# Designing a minibinder for a Rid family hydrolase

The target is a Rid family hydrolase from Actinomycetes.

Target sequence: MPTHPSVPGYLGESVFDTFAFAQTVVVGDTVHLSGMTPLRGEVDALELVCPGDLRGQTEFELDVLKRSLEEVGARLADVVSVTVYTTDIDALTEHADLFRAYFGSAAPAATWVQVSRLLHPGQLIEITAIAVRR

Starting binder sequence: RTPEEALRSFLERMGGPEETVQRGVEILREAEAEFPDASIEELKEERREVFALASGSSGLSAAERQRLNLRVIVLSILIQAKKRAQQ

The predicted pose of the binder on its target:
Amino acid sequence: MPTHPSVPGYLGESVFDTFAFAQTVVVGDTVHLSGMTPLRGEVDALELVCPGDLRGQTEFELDVLKRSLEEVGARLADVVSVTVYTTDIDALTEHADLFRAYFGSAAPAATWVQVSRLLHPGQLIEITAIAVRR
Amino acid sequence: RTPEEALRSFLERMGGPEETVQRGVEILREAEAEFPDASIEELKEERREVFALASGSSGLSAAERQRLNLRVIVLSILIQAKKRAQQ
Repeated sequence: MPTHPSVPGYLGESVFDTFAFAQTVVVGDTVHLSGMTPLRGEVDALELVCPGDLRGQTEFELDVLKRSLEEVGARLADVVSVTVYTTDIDALTEHADLFRAYFGSAAPAATWVQVSRLLHPGQLIEITAIAVRR
Repeated sequence: RTPEEALRSFLERMGGPEETVQRGVEILREAEAEFPDASIEELKEERREVFALASGSSGLSAAERQRLNLRVIVLSILIQAKKRAQQ
């Protein structure tokens, strides 16, 4: 199964190596993406993107999703399933326009859920996805 | 930034209690003493062995498993430090 590292400006190789995961795993035409986070850099200099800014973190993660798909020959229109984890579901619903902007008329199956916390204390949202290439 | 500063920053930002941070620093100092001249490839090989031990071994206590998991992080910090020194 081919796996792919992250894109520039996101998590570095040391993060994937330390925690034994990949940004994408391709099985046939199915693309499995690890949960996107608002973090970037290498394990020794990890940086939180847009602290306190749910919209900024959402936009960063959707951009990472788009670029990760492009690395494996897929597009946002190929996304069939999205799961969104947030620490504040009421705040997230105010930003539904971002999801409409990224997915447009090719709406994926979707789950949105509130959780008590995410891995990094300043992380407000994590997005995971599955895509099927055409 | 020193390896100790990087390790402390990582563990603290991930919500680790001070006890865990101090244990990580102890493991870092041990690794620095064990591998003063190791290449990046030698450190990567050691990390793979620690992964295998933490994942496959039965009979590890929770404390032993935590120590191995911290050692993986420590080795990754040392690998990054060595990469930065080569640039």

All structures and binding effects here are computed, and none has been tested by experiment.

## Binder helices 1 and 4 opposite target F19

Problem: In the starting binder, F10 packs against target F19, V43 and L46, and M14 against target L119. Binder A81 grazes target D44, with which R84 forms a salt bridge. What do F10->Y, M14->F, A81->K and R84->I do together?

Solution: Computed binding goes down sharply, and the candidate has no reliable bound structure. A hydroxyl among nonpolar side chains and the removal of a salt bridge are both plausible causes.

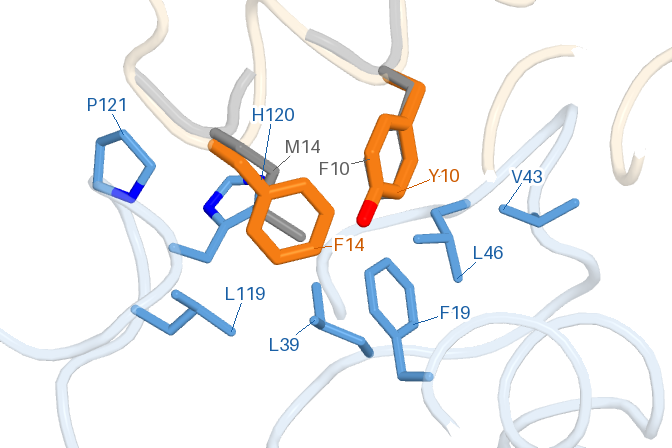
Binder M14->F and F10->Y near target F19, V43, L46 and L119, with old side chains gray, new ones orange and target residues blue. Here and below, any dashes link polar atoms that lie close in one sampled model; the text follows the consensus of the predictions, so the two can differ.

Problem: Binder I73 rests on target F19, and A81 lies at the edge of target D44. How does a candidate with I73->P and A81->E fare?

Solution: It is expected to reduce affinity. P73 touches target T18 instead of F19, while E81 remains marginal. Proline may strain helix 4, and glutamate adds negative charge near an aspartate.

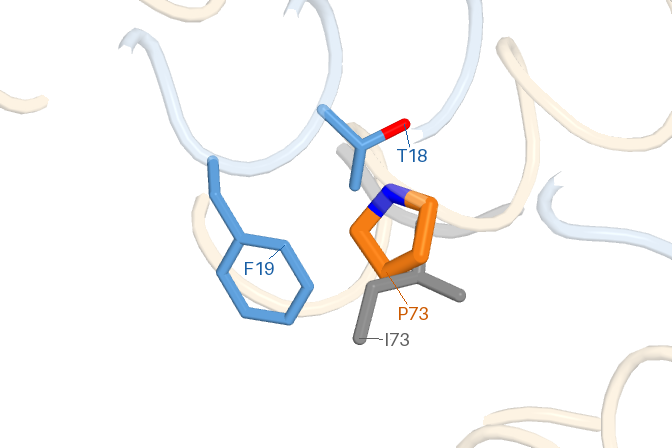
Binder I73->P with target T18 and F19.

Problem: Binder F10 meets target F19, V43 and L46, and M14 meets target L119. What follows from F10->Y with M14->R?

Solution: The pair is computed to be strongly unfavorable, with no dependable placement on the target. Both mutations bring polar groups to a hydrophobic surface, where shedding water is probably costly.

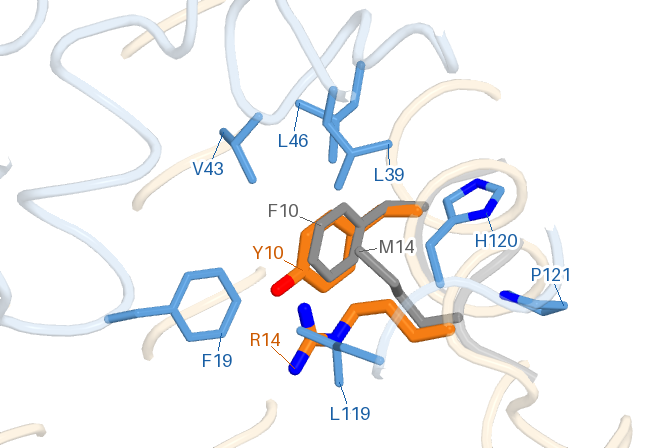
Binder F10->Y and M14->R near target F19, V43, L46 and L119.

Problem: Binder R13 only brushes target H120 and P121, while I73 contacts target F19. What is the effect of R13->Q and I73->K?

Solution: They are expected to enhance affinity, and this candidate becomes the best design so far. Q13 lies against target L46 and H120, hydrogen bonding to the L46 backbone and to H120. K73 leaves F19 and merely skims T18. The likelier source of the gain is the glutamine, whose amide can both donate and accept hydrogen bonds.

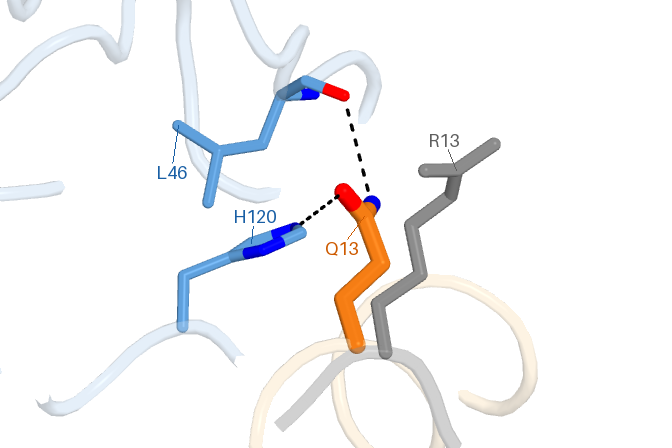
Binder R13->Q with target L46 and H120.

## Binder position 80 and the target's acidic loop

Problem: Binder Q80 sits against target S14, E42 and D44, and F10 against target F19, V43 and L46. How does F10->Y with Q80->F compare with the best design so far?

Solution: Computed binding falls steeply, leaving no trustworthy model of the complex. Y10 is common to every such result up to here, which makes it a suspect, although a rigid ring at 80 may also fit poorly.

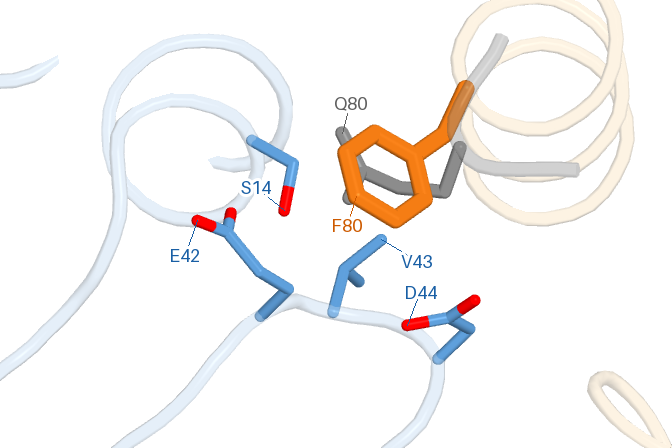
Binder Q80->F with target S14, E42, V43 and D44.

Problem: Binder K73 has little contact with target T18, and Q80 touches target S14, E42 and D44. What happens with K73->I and Q80->E?

Solution: Predicted affinity is essentially unchanged, so neither mutation is kept. I73 regains target F19, while E80 keeps the glutamine's neighbors but puts a negative charge beside E42 and D44. Better packing and repulsion may cancel.

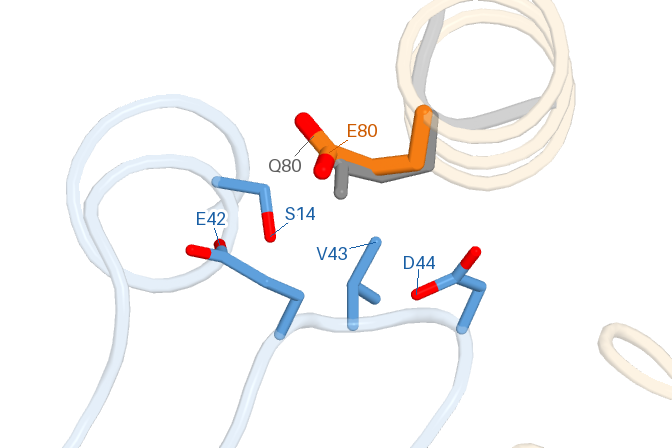
Binder Q80->E with target S14, E42, V43 and D44.

Problem: F51, on binder helix 3, leans on target A20, and Q80 on target S14, E42 and D44. What if Q80->E comes with F51->H?

Solution: Computed binding goes down. H51 trades the A20 contact for a hydrogen bond to the target D17 backbone, and E80 again faces like charges. The new bond apparently cannot offset the lost packing and the repulsion.

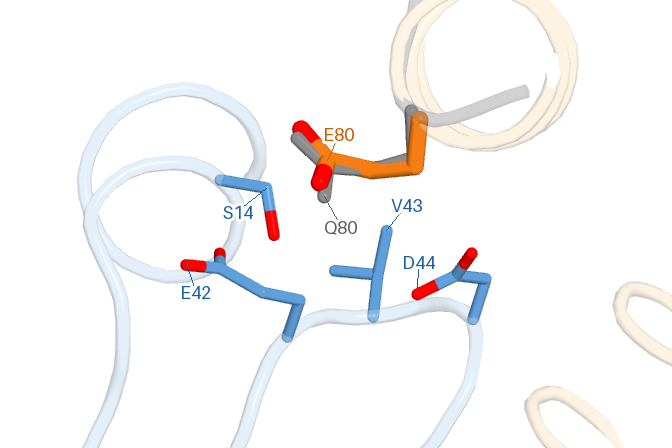
Binder Q80->E beside target S14, E42, V43 and D44.

Problem: Binder F10 contacts target F19, V43 and L46, and binder K44 just reaches target E13. F51 touches target A20, and I77 target V43 and D44. How do F10->W, K44->L, F51->Y and I77->V fare?

Solution: The set is expected to reduce affinity greatly. W10 loses target L46, binder L44 has no lasting contact, Y51 swaps A20 for a hydrogen bond to the T18 backbone, and V77 hardly reaches V43. Binder K83 also loses its salt bridge to target E13. Looser hydrophobic packing probably contributes.

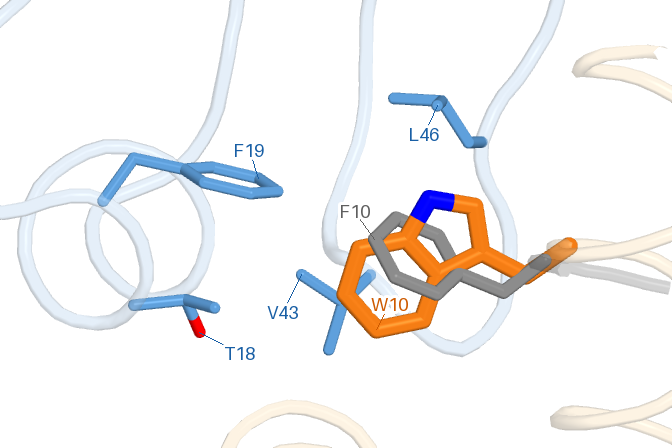
Binder F10->W with target T18, F19, V43 and L46.

## Binder helices 1 and 4 around target V43 and L46

Problem: Binder F10 lies on target F19, V43 and L46, and M14 on target L119. V72 grazes target T18, and Q80 meets target S14, E42 and D44. What comes of F10->L, M14->F, V72->I and Q80->M?

Solution: Computed binding goes up, and all four mutations enter the best design so far. L10 keeps only target V43, but F14 spreads across L39, L46, L119 and H120. I72 remains peripheral, and M80 retains the glutamine's contacts. The broad reach of F14 is a likely benefit. It also appeared in the first candidate, beside Y10, so it may need a smaller neighbor, though other mutations differ too.

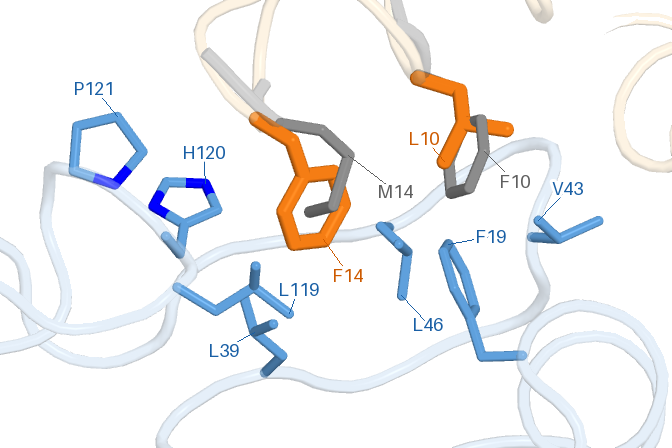
Binder M14->F and F10->L near target L39, V43, L46, L119 and H120.

Problem: Binder L10 touches target V43, and Q13 hydrogen bonds to target L46 and H120. F14 covers target L39, L46, L119 and H120, while S76 hydrogen bonds to target T18. What do L10->Q, Q13->N, F14->R and S76->Y do?

Solution: They are computed to be highly unfavorable, and no credible binding arrangement emerges. Polar groups replace two hydrophobic ones, asparagine may be too short for the glutamine's bonds, and tyrosine may crowd T18. Any of these could be responsible.

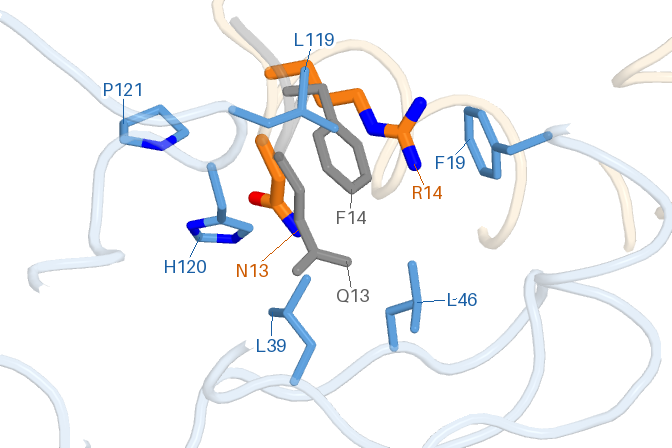
Binder F14->R and Q13->N near target L46, L119, H120 and P121.

Problem: In the best design so far, binder K73 now rests on target F19, and I77 on target V43 and D44. What is the outcome of K73->I with I77->M?

Solution: The pair is expected to enhance affinity, and both mutations are carried forward. Each position keeps its partners, so the contacts alone do not explain the gain. Isoleucine may suit the F19 ring better than a charged lysine, and flexible methionine may settle more closely against V43.

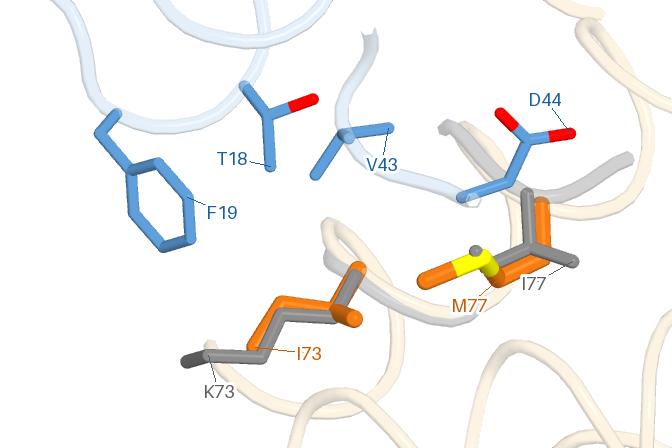
Binder I77->M and K73->I with target T18, F19, V43 and D44.

Problem: Binder L10 now packs against target L46, and I73 against target F19. How does the design respond to L10->V and I73->M?

Solution: Computed binding drops. M73 still meets target F19, but V10 loses L46 and only brushes V43. Valine is probably too short to fill this space.

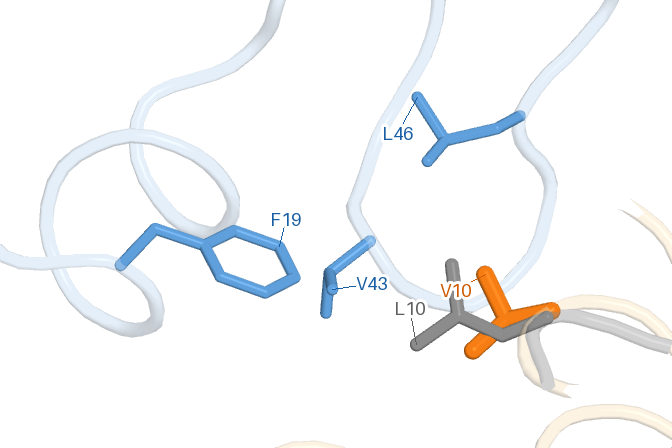
Binder L10->V with target F19, V43 and L46.

## The binder's contacts around target D44

Problem: Binder R1 hydrogen bonds to the backbone of target D44, and A6 packs against that same residue. F51 touches target A20, and M80 target S14, E42 and D44. What results from R1->L, A6->Q, F51->V and M80->I?

Solution: This candidate is expected to reduce affinity substantially. L1 and V51 make no persistent contact, while Q6 stays on target D44. I80 loses S14, and binder M77 slips off V43. Shorter side chains at 1, 51 and 80 seem unable to reach all their former partners.

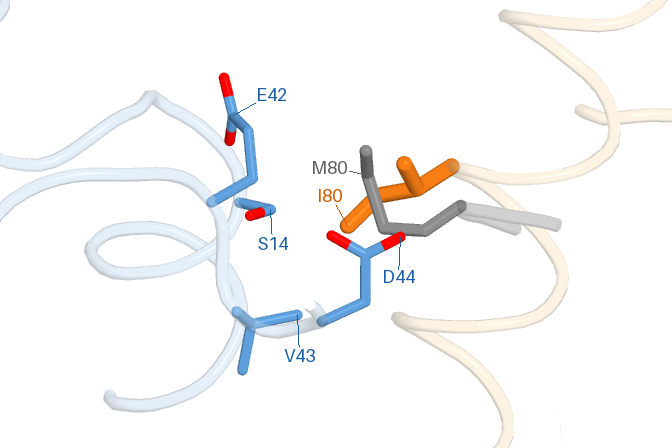
Binder M80->I with target S14, E42, V43 and D44.

Problem: With binder R1 bonded to the target D44 backbone and M80 against target S14, E42 and D44, what do R1->N and M80->H do?

Solution: Computed binding goes far down. N1 scarcely touches target D44. H80 adds V43 to its contacts, but binder M77 loses V43, F51 loses A20, and S76 loses its hydrogen bond to T18. Such scattered losses suggest that the whole binder shifts, perhaps pushed by the ring or loosened at its N-terminus.

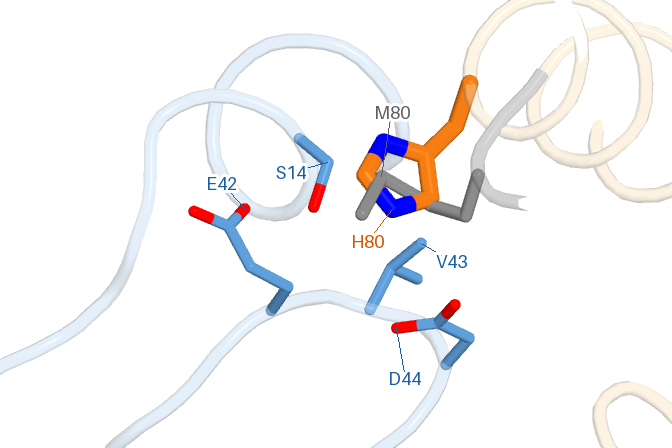
Binder M80->H with target S14, E42, V43 and D44.

## Binder helices 1, 3 and 4 across the site

Problem: Binder F14 packs against target L46, L119 and H120, and R47 against target D17. How do F14->Q and R47->L affect the design?

Solution: The combination is computed to be very unfavorable, and its position on the target is uncertain. Glutamine probably covers the leucines poorly, and leucine at 47 removes a positive charge beside an aspartate.

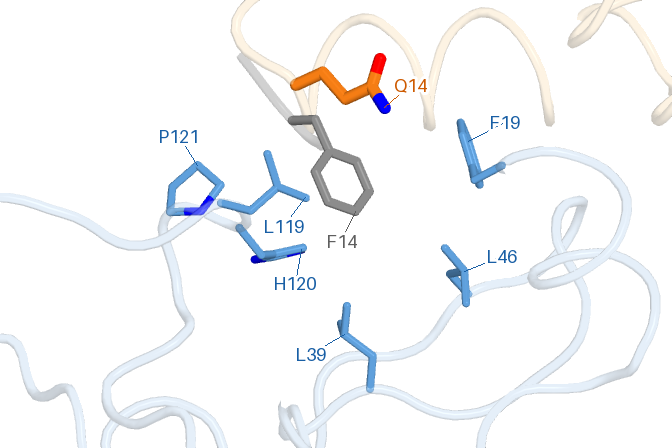
Binder F14->Q near target L39, L46, L119 and H120.

Problem: Binder L10 contacts target L46, and F14 target L46, L119 and H120. F51 meets target A20, and M77 target V43 and D44. What about L10->Y, F14->H, F51->M and M77->H?

Solution: A large drop in affinity is expected, with no convincing bound structure. Three nonpolar side chains become more polar rings, which likely disrupts the hydrophobic interface, but no one mutation can be singled out.

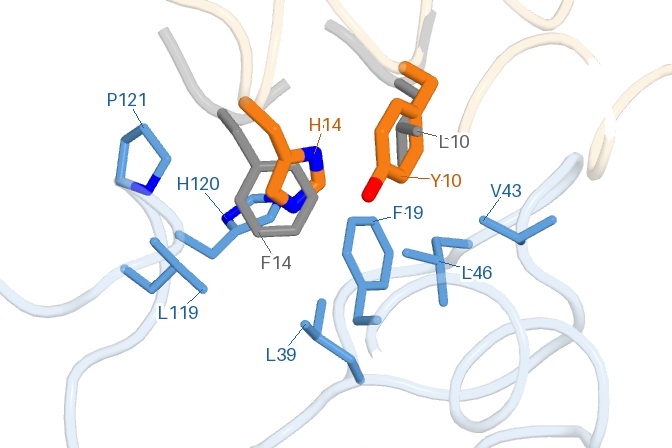
Binder F14->H and L10->Y near target F19, V43, L46 and L119.

Problem: Binder A6 sits against target D44, and M80 against target S14, E42 and D44. What is the effect of A6->D with M80->Q?

Solution: Computed binding goes down. D6 brings its negative charge close to target D44, while Q80 gains a hydrogen bond to D44 but loses E42. Repulsion is a likely cause, and giving up methionine may add to it.

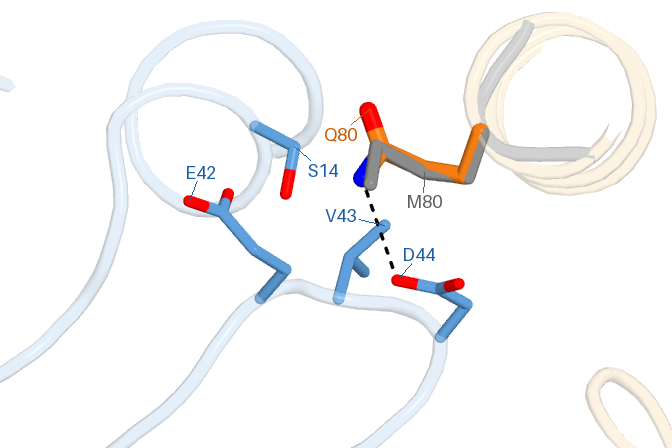
Binder M80->Q with target S14, E42, V43 and D44.

Problem: Binder R47 touches target D17, F51 target A20, and I73 target F19, while R84 forms a salt bridge with target D44. What follows from R47->I, F51->Q, I73->L and R84->G?

Solution: They are expected to reduce affinity severely, and the binder finds no well-defined placement. Removing two arginines that face aspartates probably matters, as may losing the ring at 51.

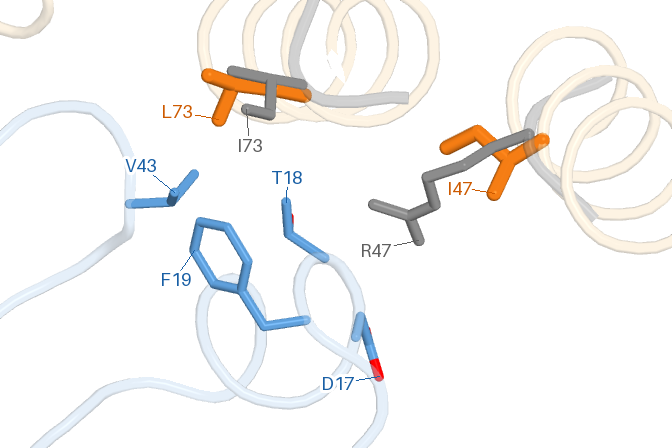
Binder I73->L and R47->I with target D17, T18, F19 and V43.

## What this target wants from a binder

The best design overall differs from the start by F10->L, R13->Q, M14->F, V72->I, I77->M and Q80->M. Its predicted binding is far better, and its interface is modeled with confidence.

Final binder sequence: RTPEEALRSLLEQFGGPEETVQRGVEILREAEAEFPDASIEELKEERREVFALASGSSGLSAAERQRLNLRIIVLSMLIMAKKRAQQ

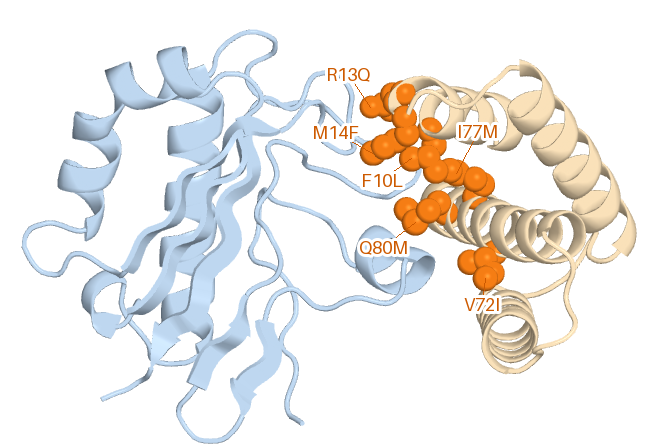
The final complex, with the target pale blue, the binder pale orange and side chains that differ from the start as orange spheres.

Because mutations always come in groups, preferences at single positions are inferences. On binder helix 1, the predictions favor leucine at 10 and phenylalanine at 14 to cover target L46, L119 and H120, with glutamine at 13 hydrogen bonding to the L46 backbone and H120.

On helix 4, they favor isoleucines at 72 and 73 against target T18 and F19, a small hydrogen-bonding serine at 76 beside T18, and flexible methionines at 77 and 80 along target E42, V43 and D44. They also favor keeping binder F51 on target A20, R47 near target D17, and R1, A6 and R84 around target D44.

The predictions argue against tyrosine, tryptophan or the short valine at binder position 10, and against polar or charged side chains at 14. They also discourage proline at 73, rings or isoleucine at 80, and negative charges near target E42 and D44.